Side-chain replacements in a helical minibinder against a GSKIP domain protein

The site on this GSKIP domain-containing protein from Unionidae posed a problem of mixed chemistry. Its helices displayed aliphatic and aromatic side chains among charged ones, so a binder had to cover nonpolar surface while leaving polar groups with partners or access to water.

Target sequence: MDDEDNYSLKIEANEIVKEVSYSVNEVKVSEKLPKTKELVYLNICTKENVKLCVELSLQGYRVVSRNYDIIEEKMSESRFFETIYALLDTLSPGYRNTFSEALMMKLQGLQQQRAQKGEEST

Starting minibinder, 66 residues: SEEEEELREILREAMPLLAHLVHYVRHRLETASPEEREEIIESAEVQAKMISEFIGEVIEDLRELQ

Here is the predicted structure of the unmutated complex.
Amino acid sequence: MDDEDNYSLKIEANEIVKEVSYSVNEVKVSEKLPKTKELVYLNICTKENVKLCVELSLQGYRVVSRNYDIIEEKMSESRFFETIYALLDTLSPGYRNTFSEALMMKLQGLQQQRAQKGEEST
Amino acid sequence: SEEEEELREILREAMPLLAHLVHYVRHRLETASPEEREEIIESAEVQAKMISEFIGEVIEDLRELQ
């Protein structure tokens, strides 16, 4: 029974990939590790070129290794973060340093999208 | 309508921006120096106002389509 619609962590993971993609070097949902409605793994390469595999579960976000698609046993008791943003803010100075710019660029994109639909572009 | 649906999509993408800003500021202030705190707060104030005003404009556009 893995096809519950509105509350799947699979959906949340896809939204997270979109939201933070411009503030990290790479982010993707892992295709090699388990992917269920209650457990998803993200592979993230930070602005510092640090690779992370992050567990997303009902407990929050936890680093499970410093490589893609791997779970390391010694990381199993690492800290849980309430949001991916808190995790990245803590572990990636480059994310922290570019957050405001990335946020405002996203807003500017939405403003342009609205303006173009309400006005002729020529 | 297509116009309504597009405005709803814009709103859906805009609304989380304020929550993201709040979460970021809250976390940053936990470790910020006194000098950094003032800069963070002043920047966040401007950004929050801009996001809030944009969201209000999109909501008003949706009202006008009624």
């Amino acid at each position: 029974m893995d096809d519950e619609d509105n509350y799947s962590l699979k959906i949340e993971a896809n939204e997270i990939v979109k939201e933070v993609s411009y503030s990290v070097n790479e982010v993707k949902v892992s295709e090699k590790l388990p992917k269920t409605k209650e457990l998803v793994y993200l592979n993230i390469c930070t602005k510092e070129n640090v690779k992370l595999c992050v567990e997303l579960s009902l407990q929050g976000y936890r680093v499970v290794s410093r490589n893609y698609d791997i779970i390391e046993e010694k990381m199993s008791e690492s800290r849980f973060f309430e949001t991916i943003y808190a995790l990245l803010d803590t572990l990636s100075p480059g994310y922290r340093n570019t957050f405001s710019e990335a946020l405002m660029m996203k807003l500017q994109g939405l403003q342009q999208q609205r303006a173009q639909k309400g006005e002729e572009s020529t | 309508s297509e116009e309504e649906e597009e405005l709803r999509e814009i709103l859906r993408e805009a609304m989380p921006l304020l929550a993201h800003l709040v979460h970021y500021v809250r976390h940053r202030l936990e470790t910020a120096s006194p000098e950094e705190r003032e800069e963070i707060i002043e920047s966040a104030e401007v950004q929050a106002k801009m996001i809030s005003e944009f969201i209000g404009e999109v909501i008003e556009d949706l009202r006008e389509l009624q």

All structures and changes in binding were computed predictions, and none was checked by experiment. Each variant was made from, and compared with, the working design, meaning the best one up to that point. All replacements were in the binder.

1. His20Leu/Glu57Ser. His20, on the binder's first helix, lay against target Tyr85 and hydrogen-bonded to it, while Glu57, on the second helix, formed a salt bridge with target Arg114. Predicted affinity decreased. The variant could not be placed reliably on the target. Leucine cannot make the hydrogen bond and serine has no charge, so either loss may have contributed.

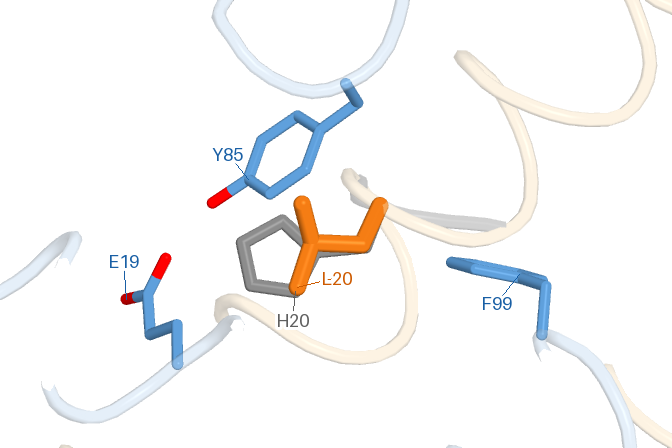
His20Leu overlaid on the earlier design's pose, with the old side chain in gray, the new one in orange, and target Glu19, Tyr85 and Phe99 in blue. Throughout, dashed lines are the polar contacts of just the one model drawn; the text goes by what most predictions agree on, which may be fewer bonds.

2. Ile51Thr/Asp61Leu. On the second helix, Ile51 grazed target Leu103 and Leu107, and Asp61 paired with target Arg114. The modelled interface deteriorated sharply, leaving no dependable bound structure. A hydroxyl beside the target's leucines and the removal of a charge partner for its arginine were both plausible causes.

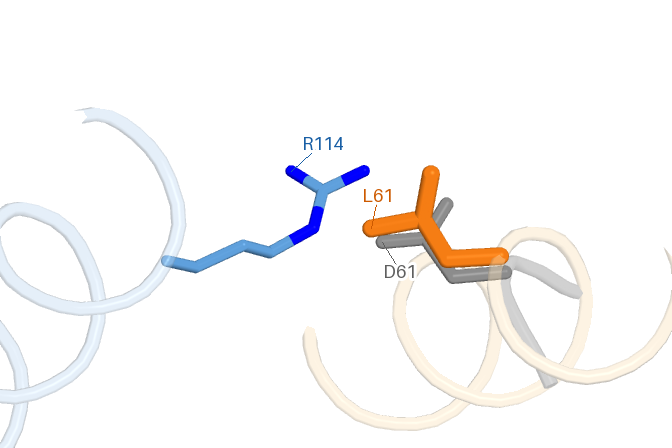
Asp61Leu superimposed on the earlier design's pose, beside target Arg114.

3. Glu6Gln/Leu17Tyr. In the first helix, Glu6 rested against target Lys117, and Leu17 sat among target Leu103, Lys106 and Leu107. Predicted affinity was much lower, and the binding geometry was uncertain. Tyrosine may have been too bulky or polar for the space that leucine filled, although its effect was not separated from that of Gln6.

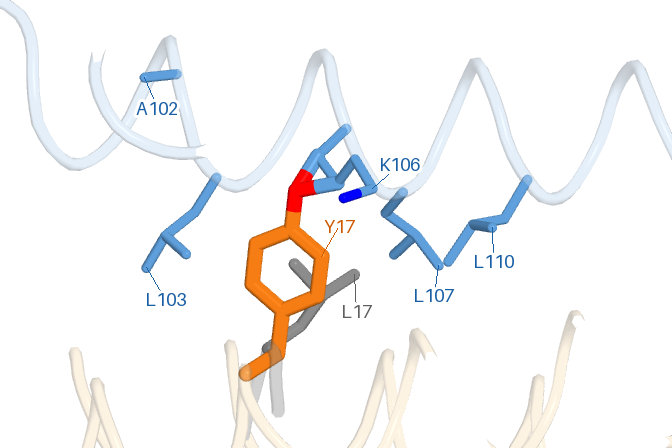
Leu17Tyr among target Leu103, Lys106, Leu107 and Leu110.

4. His27Asn/Arg28Asp. Late in the first helix, His27 made only glancing contact with target Ala86, Asp89 and Thr90, while Arg28 lay against the similarly charged target Arg96. Predicted affinity decreased greatly. No trustworthy arrangement emerged, but an aspartate at position 28 could have exchanged repulsion from target Arg96 for repulsion from target Asp89.

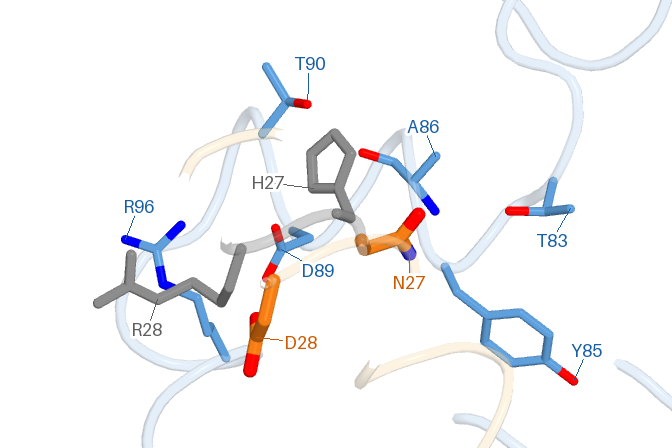
His27Asn/Arg28Asp with target Ala86, Asp89, Thr90 and Arg96.

5. Ile10Tyr/Arg12Glu. Ile10, in the first helix, touched target Gln113 and Arg114; Arg12 had no persistent target partner. The modelled interface improved greatly, and this variant became the working design. Tyr10 kept the packing and added hydrogen bonds to the backbone of both target residues, while Glu12 found no steady contact. Farther along, binder Pro16 and His20 engaged target Glu19, and binder Leu17 traded target Leu103 for Tyr22, though binder Phe54 lost contact with target Arg114. Tyrosine's combination of ring and hydroxyl seemed the likelier explanation, but the replacements were not tested separately.

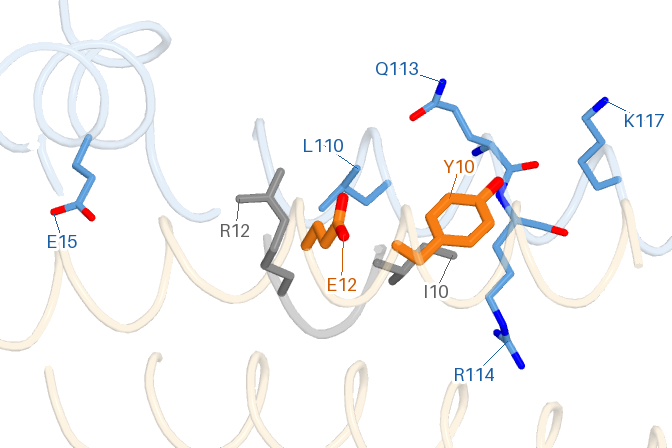
Ile10Tyr/Arg12Glu with target Glu15, Leu110, Gln113 and Arg114.

6. Tyr10Ile/Ser43Gln. Tyr10 was hydrogen-bonded to the target backbone at Gln113 and Arg114, and Ser43, on the second helix, to target Ser100. Predicted affinity was far lower. Ile10 still packed in the same place without the backbone bonds, whereas Gln43 kept its bond to Ser100. The recently gained contacts with target Glu19 also disappeared, as did a salt bridge from binder Glu6 to target Lys117. Because Glu12 remained, this strengthened the case for Tyr10, although a cost from Gln43 could not be excluded.

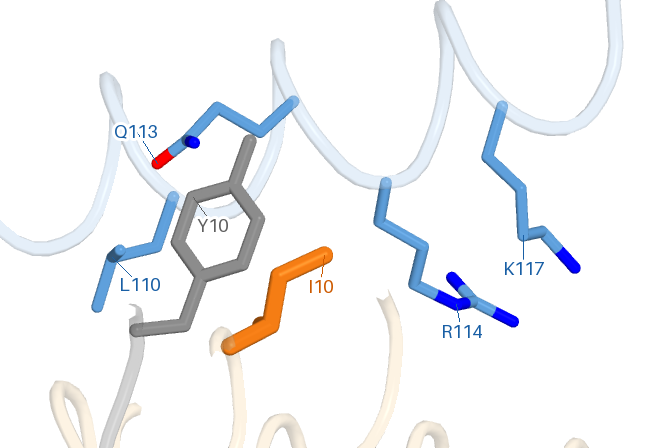
Tyr10Ile beside target Leu110, Gln113, Arg114 and Lys117.

7. Pro16Leu/Arg28Lys. Pro16, midway along the first helix, contacted target Lys18 and Glu19, and Arg28 still lay close to target Arg96. Predicted affinity increased, and both replacements entered the working design. Leu16 touched the same residues as the proline, while Lys28 left Arg96 for a salt bridge with target Asp89. The backbone of binder His20 gained a hydrogen bond to target Glu19, and binder Phe54 again met target Arg114. Better charge pairing, a more regular helix without proline, or both could account for the gain.

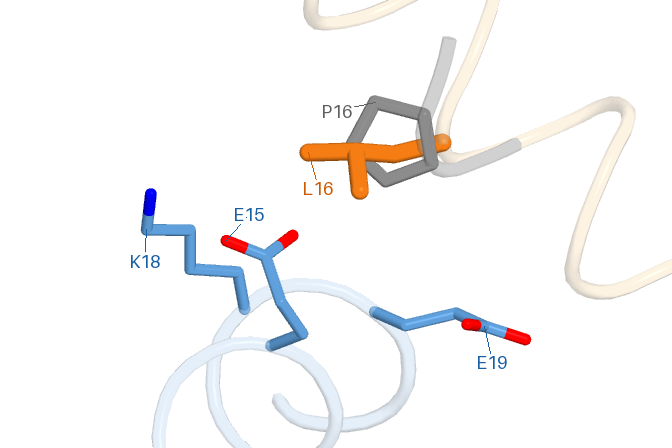
Pro16Leu facing target Glu15, Lys18 and Glu19.

8. Glu2Arg/His27Tyr. Glu2, near the binder's amino terminus, had no lasting target contact. His27 by now lay against target Ala86 and Asp89 and hydrogen-bonded to the latter. Predicted affinity was essentially unchanged, so the working design was kept. Arg2 found no partner, and Tyr27 reproduced the histidine's contacts, suggesting that either polar ring suited this spot.

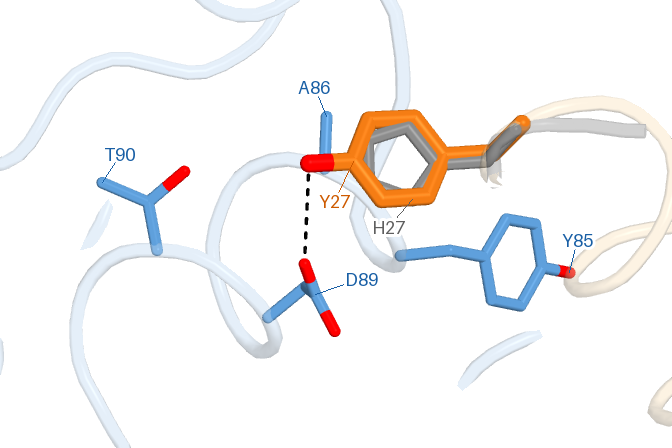
His27Tyr near target Tyr85, Ala86, Asp89 and Thr90.

9. Glu3Arg/His27Tyr. The same replacement of His27, beside target Ala86 and Asp89, was combined with one at Glu3, which made no steady contact. The modelled interface held about level, and the variant was not adopted. Tyr27 again mimicked histidine, and Arg3 reached target Lys117. Contact between these positively charged side chains probably offered little net benefit.

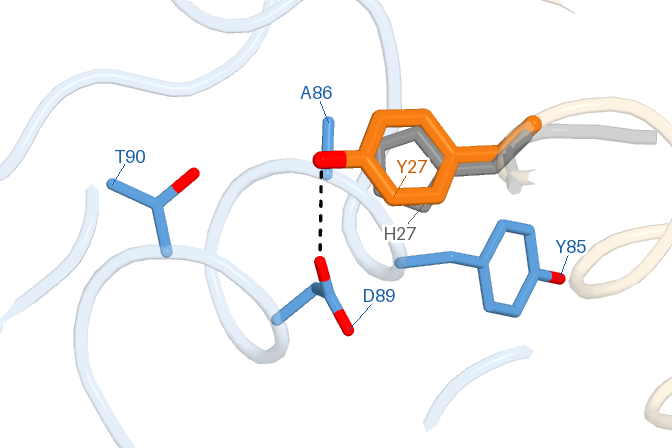
His27Tyr in this variant, with target Tyr85, Ala86, Asp89 and Thr90.

10. Glu57Asp/Asp61Arg. Both original acids formed salt bridges from the second helix to target Arg114. A large decrease in predicted affinity followed, with no reliable placement of the binder. Arg61 would have brought a positive charge toward the target arginine, and the shorter Asp57 might have reached it less easily. As in variant 2, the acid at position 61 was lost alongside another change.

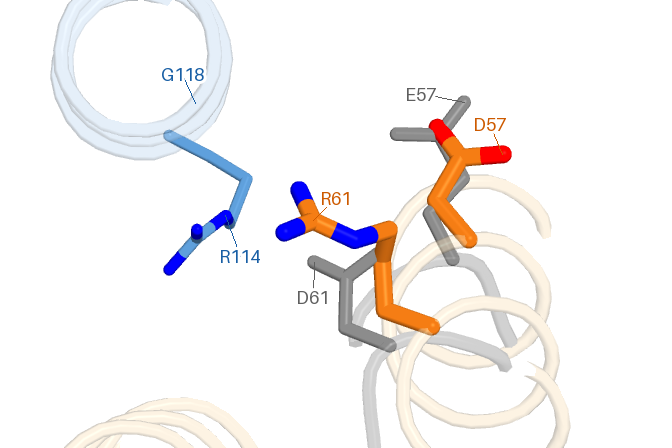
Glu57Asp/Asp61Arg with target Arg114 and Gly118.

11. Leu17Trp/Leu21Arg. Leu17 nestled against target Tyr22, Lys106 and Leu107, and Leu21, a helical turn away, met target Leu103. The modelled interface deteriorated severely, and new contacts could not be assigned. Tryptophan may have crowded the site, as suspected for tyrosine in variant 3, while arginine would have put a charge against nonpolar surface.

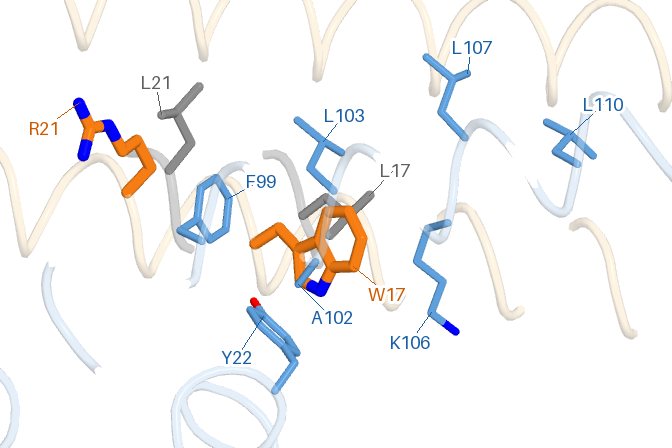
Leu17Trp/Leu21Arg amid target Tyr22, Phe99, Leu103, Lys106 and Leu107.

12. Glu57Trp/Val58Gln. Glu57 formed a salt bridge with target Arg114, which Val58 only brushed. Predicted affinity stayed about the same, and the working design stood. Trp57 lay across target Gln111, Arg114 and Ala115, and Gln58 hydrogen-bonded to Arg114, which also gained contact with binder Leu7 and lost it with binder Phe54. The new interactions may have offset the missing salt bridge, or that bridge may have contributed little.

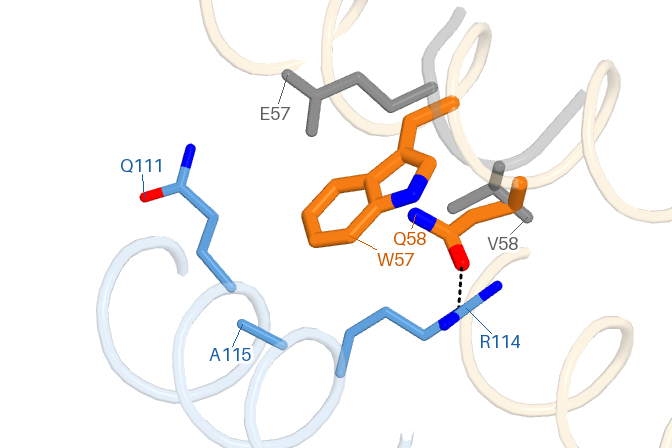
Glu57Trp/Val58Gln alongside target Gln111, Arg114 and Ala115.

13. His20Tyr/His23Leu. His20 was surrounded by target Glu19, Val20, Tyr22, Tyr85, Tyr95 and Phe99, with hydrogen bonds to Glu19, Tyr22 and Tyr95. Binder His23 bonded to target Glu19 and Tyr85. Predicted affinity was much lower, and the complex was poorly defined. A larger ring at position 20 probably could not match histidine's bonding geometry, and the Leu23 side chain could offer no hydrogen bonds.

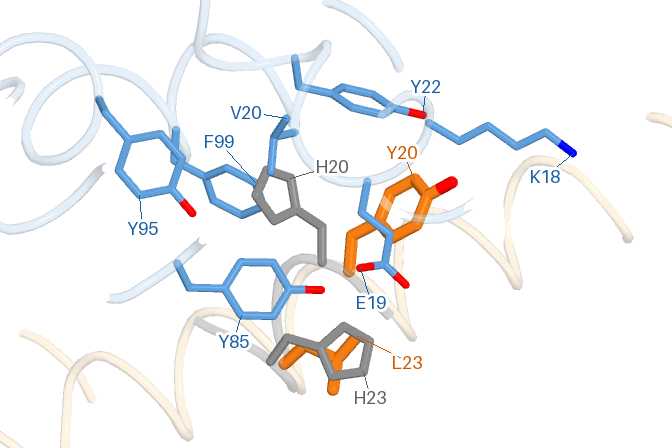
His20Tyr/His23Leu with target Glu19, Tyr22, Tyr85, Tyr95 and Phe99.

14. Lys28Phe/Phe54Tyr. Lys28 paired with target Asp89, while Phe54, on the second helix, covered target Leu107, Leu110, Gln111 and Arg114. Predicted affinity decreased steeply, and no convincing binding mode remained. The loss of the lysine's charge, burial of a hydroxyl beside the target leucines, or both may have been responsible.

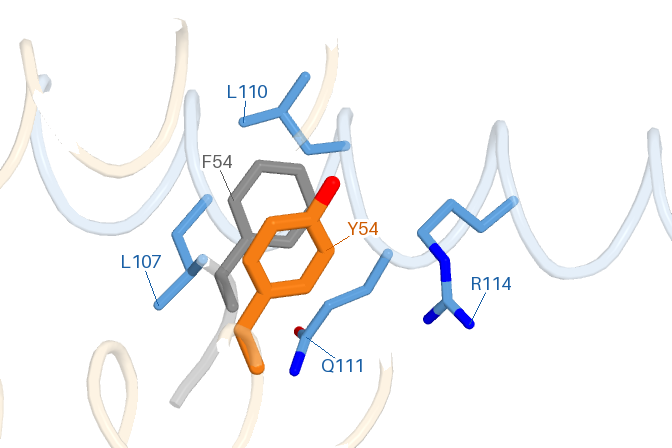
Phe54Tyr against target Leu107, Leu110, Gln111 and Arg114.

15. Tyr24Asn/Ser43His. Tyr24, on the first helix, leaned on target Tyr95 and Phe99 and hydrogen-bonded to target Asp89; Ser43 bonded to target Ser100. The modelled interface deteriorated greatly, leaving the binder's position unresolved. Asparagine was probably too short to span the tyrosine's partners, and histidine may have fitted poorly in place of the small serine.

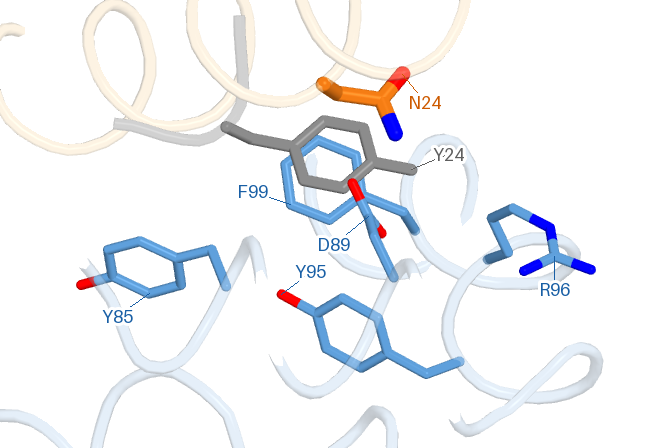
Tyr24Asn near target Asp89, Tyr95, Arg96 and Phe99.

16. Ala19Tyr/Gln47Val. Ala19, on the first helix, scarcely reached target Glu19. Gln47, on the second, hydrogen-bonded to target Ser100 and touched target Met104. Predicted affinity was far lower, with no structure certain enough to show why. Valine lacks glutamine's reach and amide and is less suited to a helix, while tyrosine may have crowded the interface edge.

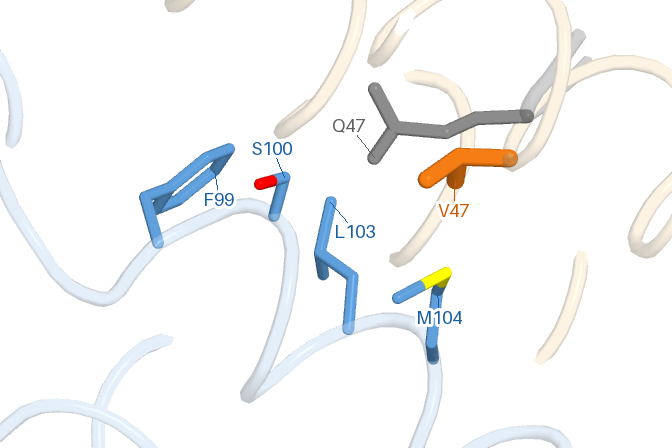
Gln47Val opposite target Phe99, Ser100, Leu103 and Met104.

The best design overall was variant 7, which carried Ile10Tyr/Arg12Glu/Pro16Leu/Arg28Lys. Its predicted affinity was much higher than that of the starting design, and its interface was modelled with confidence.

Final sequence: SEEEEELREYLEEAMLLLAHLVHYVRHKLETASPEEREEIIESAEVQAKMISEFIGEVIEDLRELQ

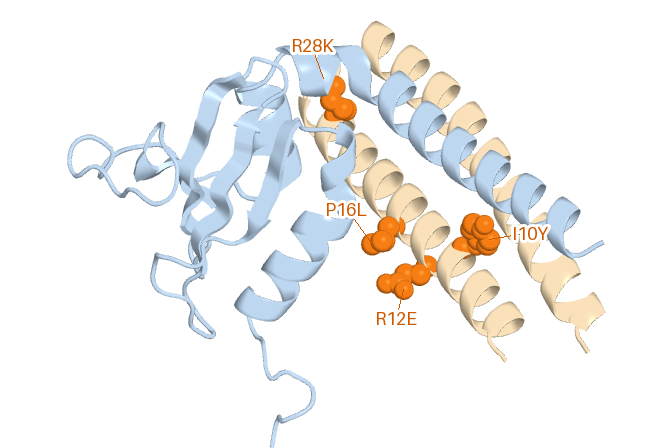
The whole final complex, with the target in pale blue, the binder in pale orange, and side chains that differ from the start as orange spheres.

Because replacements came in pairs, the preferences at single positions remained inferences. On the binder's first helix, the predictions favored a tyrosine at position 10 that bonded to the target backbone at Gln113 and Arg114, leucine over proline at 16, and leucine-sized nonpolar side chains at 17 and 21 near target Leu103 and Leu107. They favored hydrogen-bonding rings, binder His20, His23 and Tyr24, among the target's aromatic residues and acids, with histidine or tyrosine at 27 and a lysine at 28 facing target Asp89.

On the second helix, the predictions favored keeping polar Ser43 and Gln47 toward target Ser100, Phe54 over the target leucines, and an acid at 61 for target Arg114. Position 57 accepted tryptophan when accompanied by Gln58. The changes to avoid, each part of a variant with lower predicted affinity, were large rings at 17 or 19, a charge at 21, hydroxyls at 51 or 54, an acid or aromatic ring at 28, larger side chains at 43, and removal of the polar interactions at 10, 20, 23, 24, 47 or 61.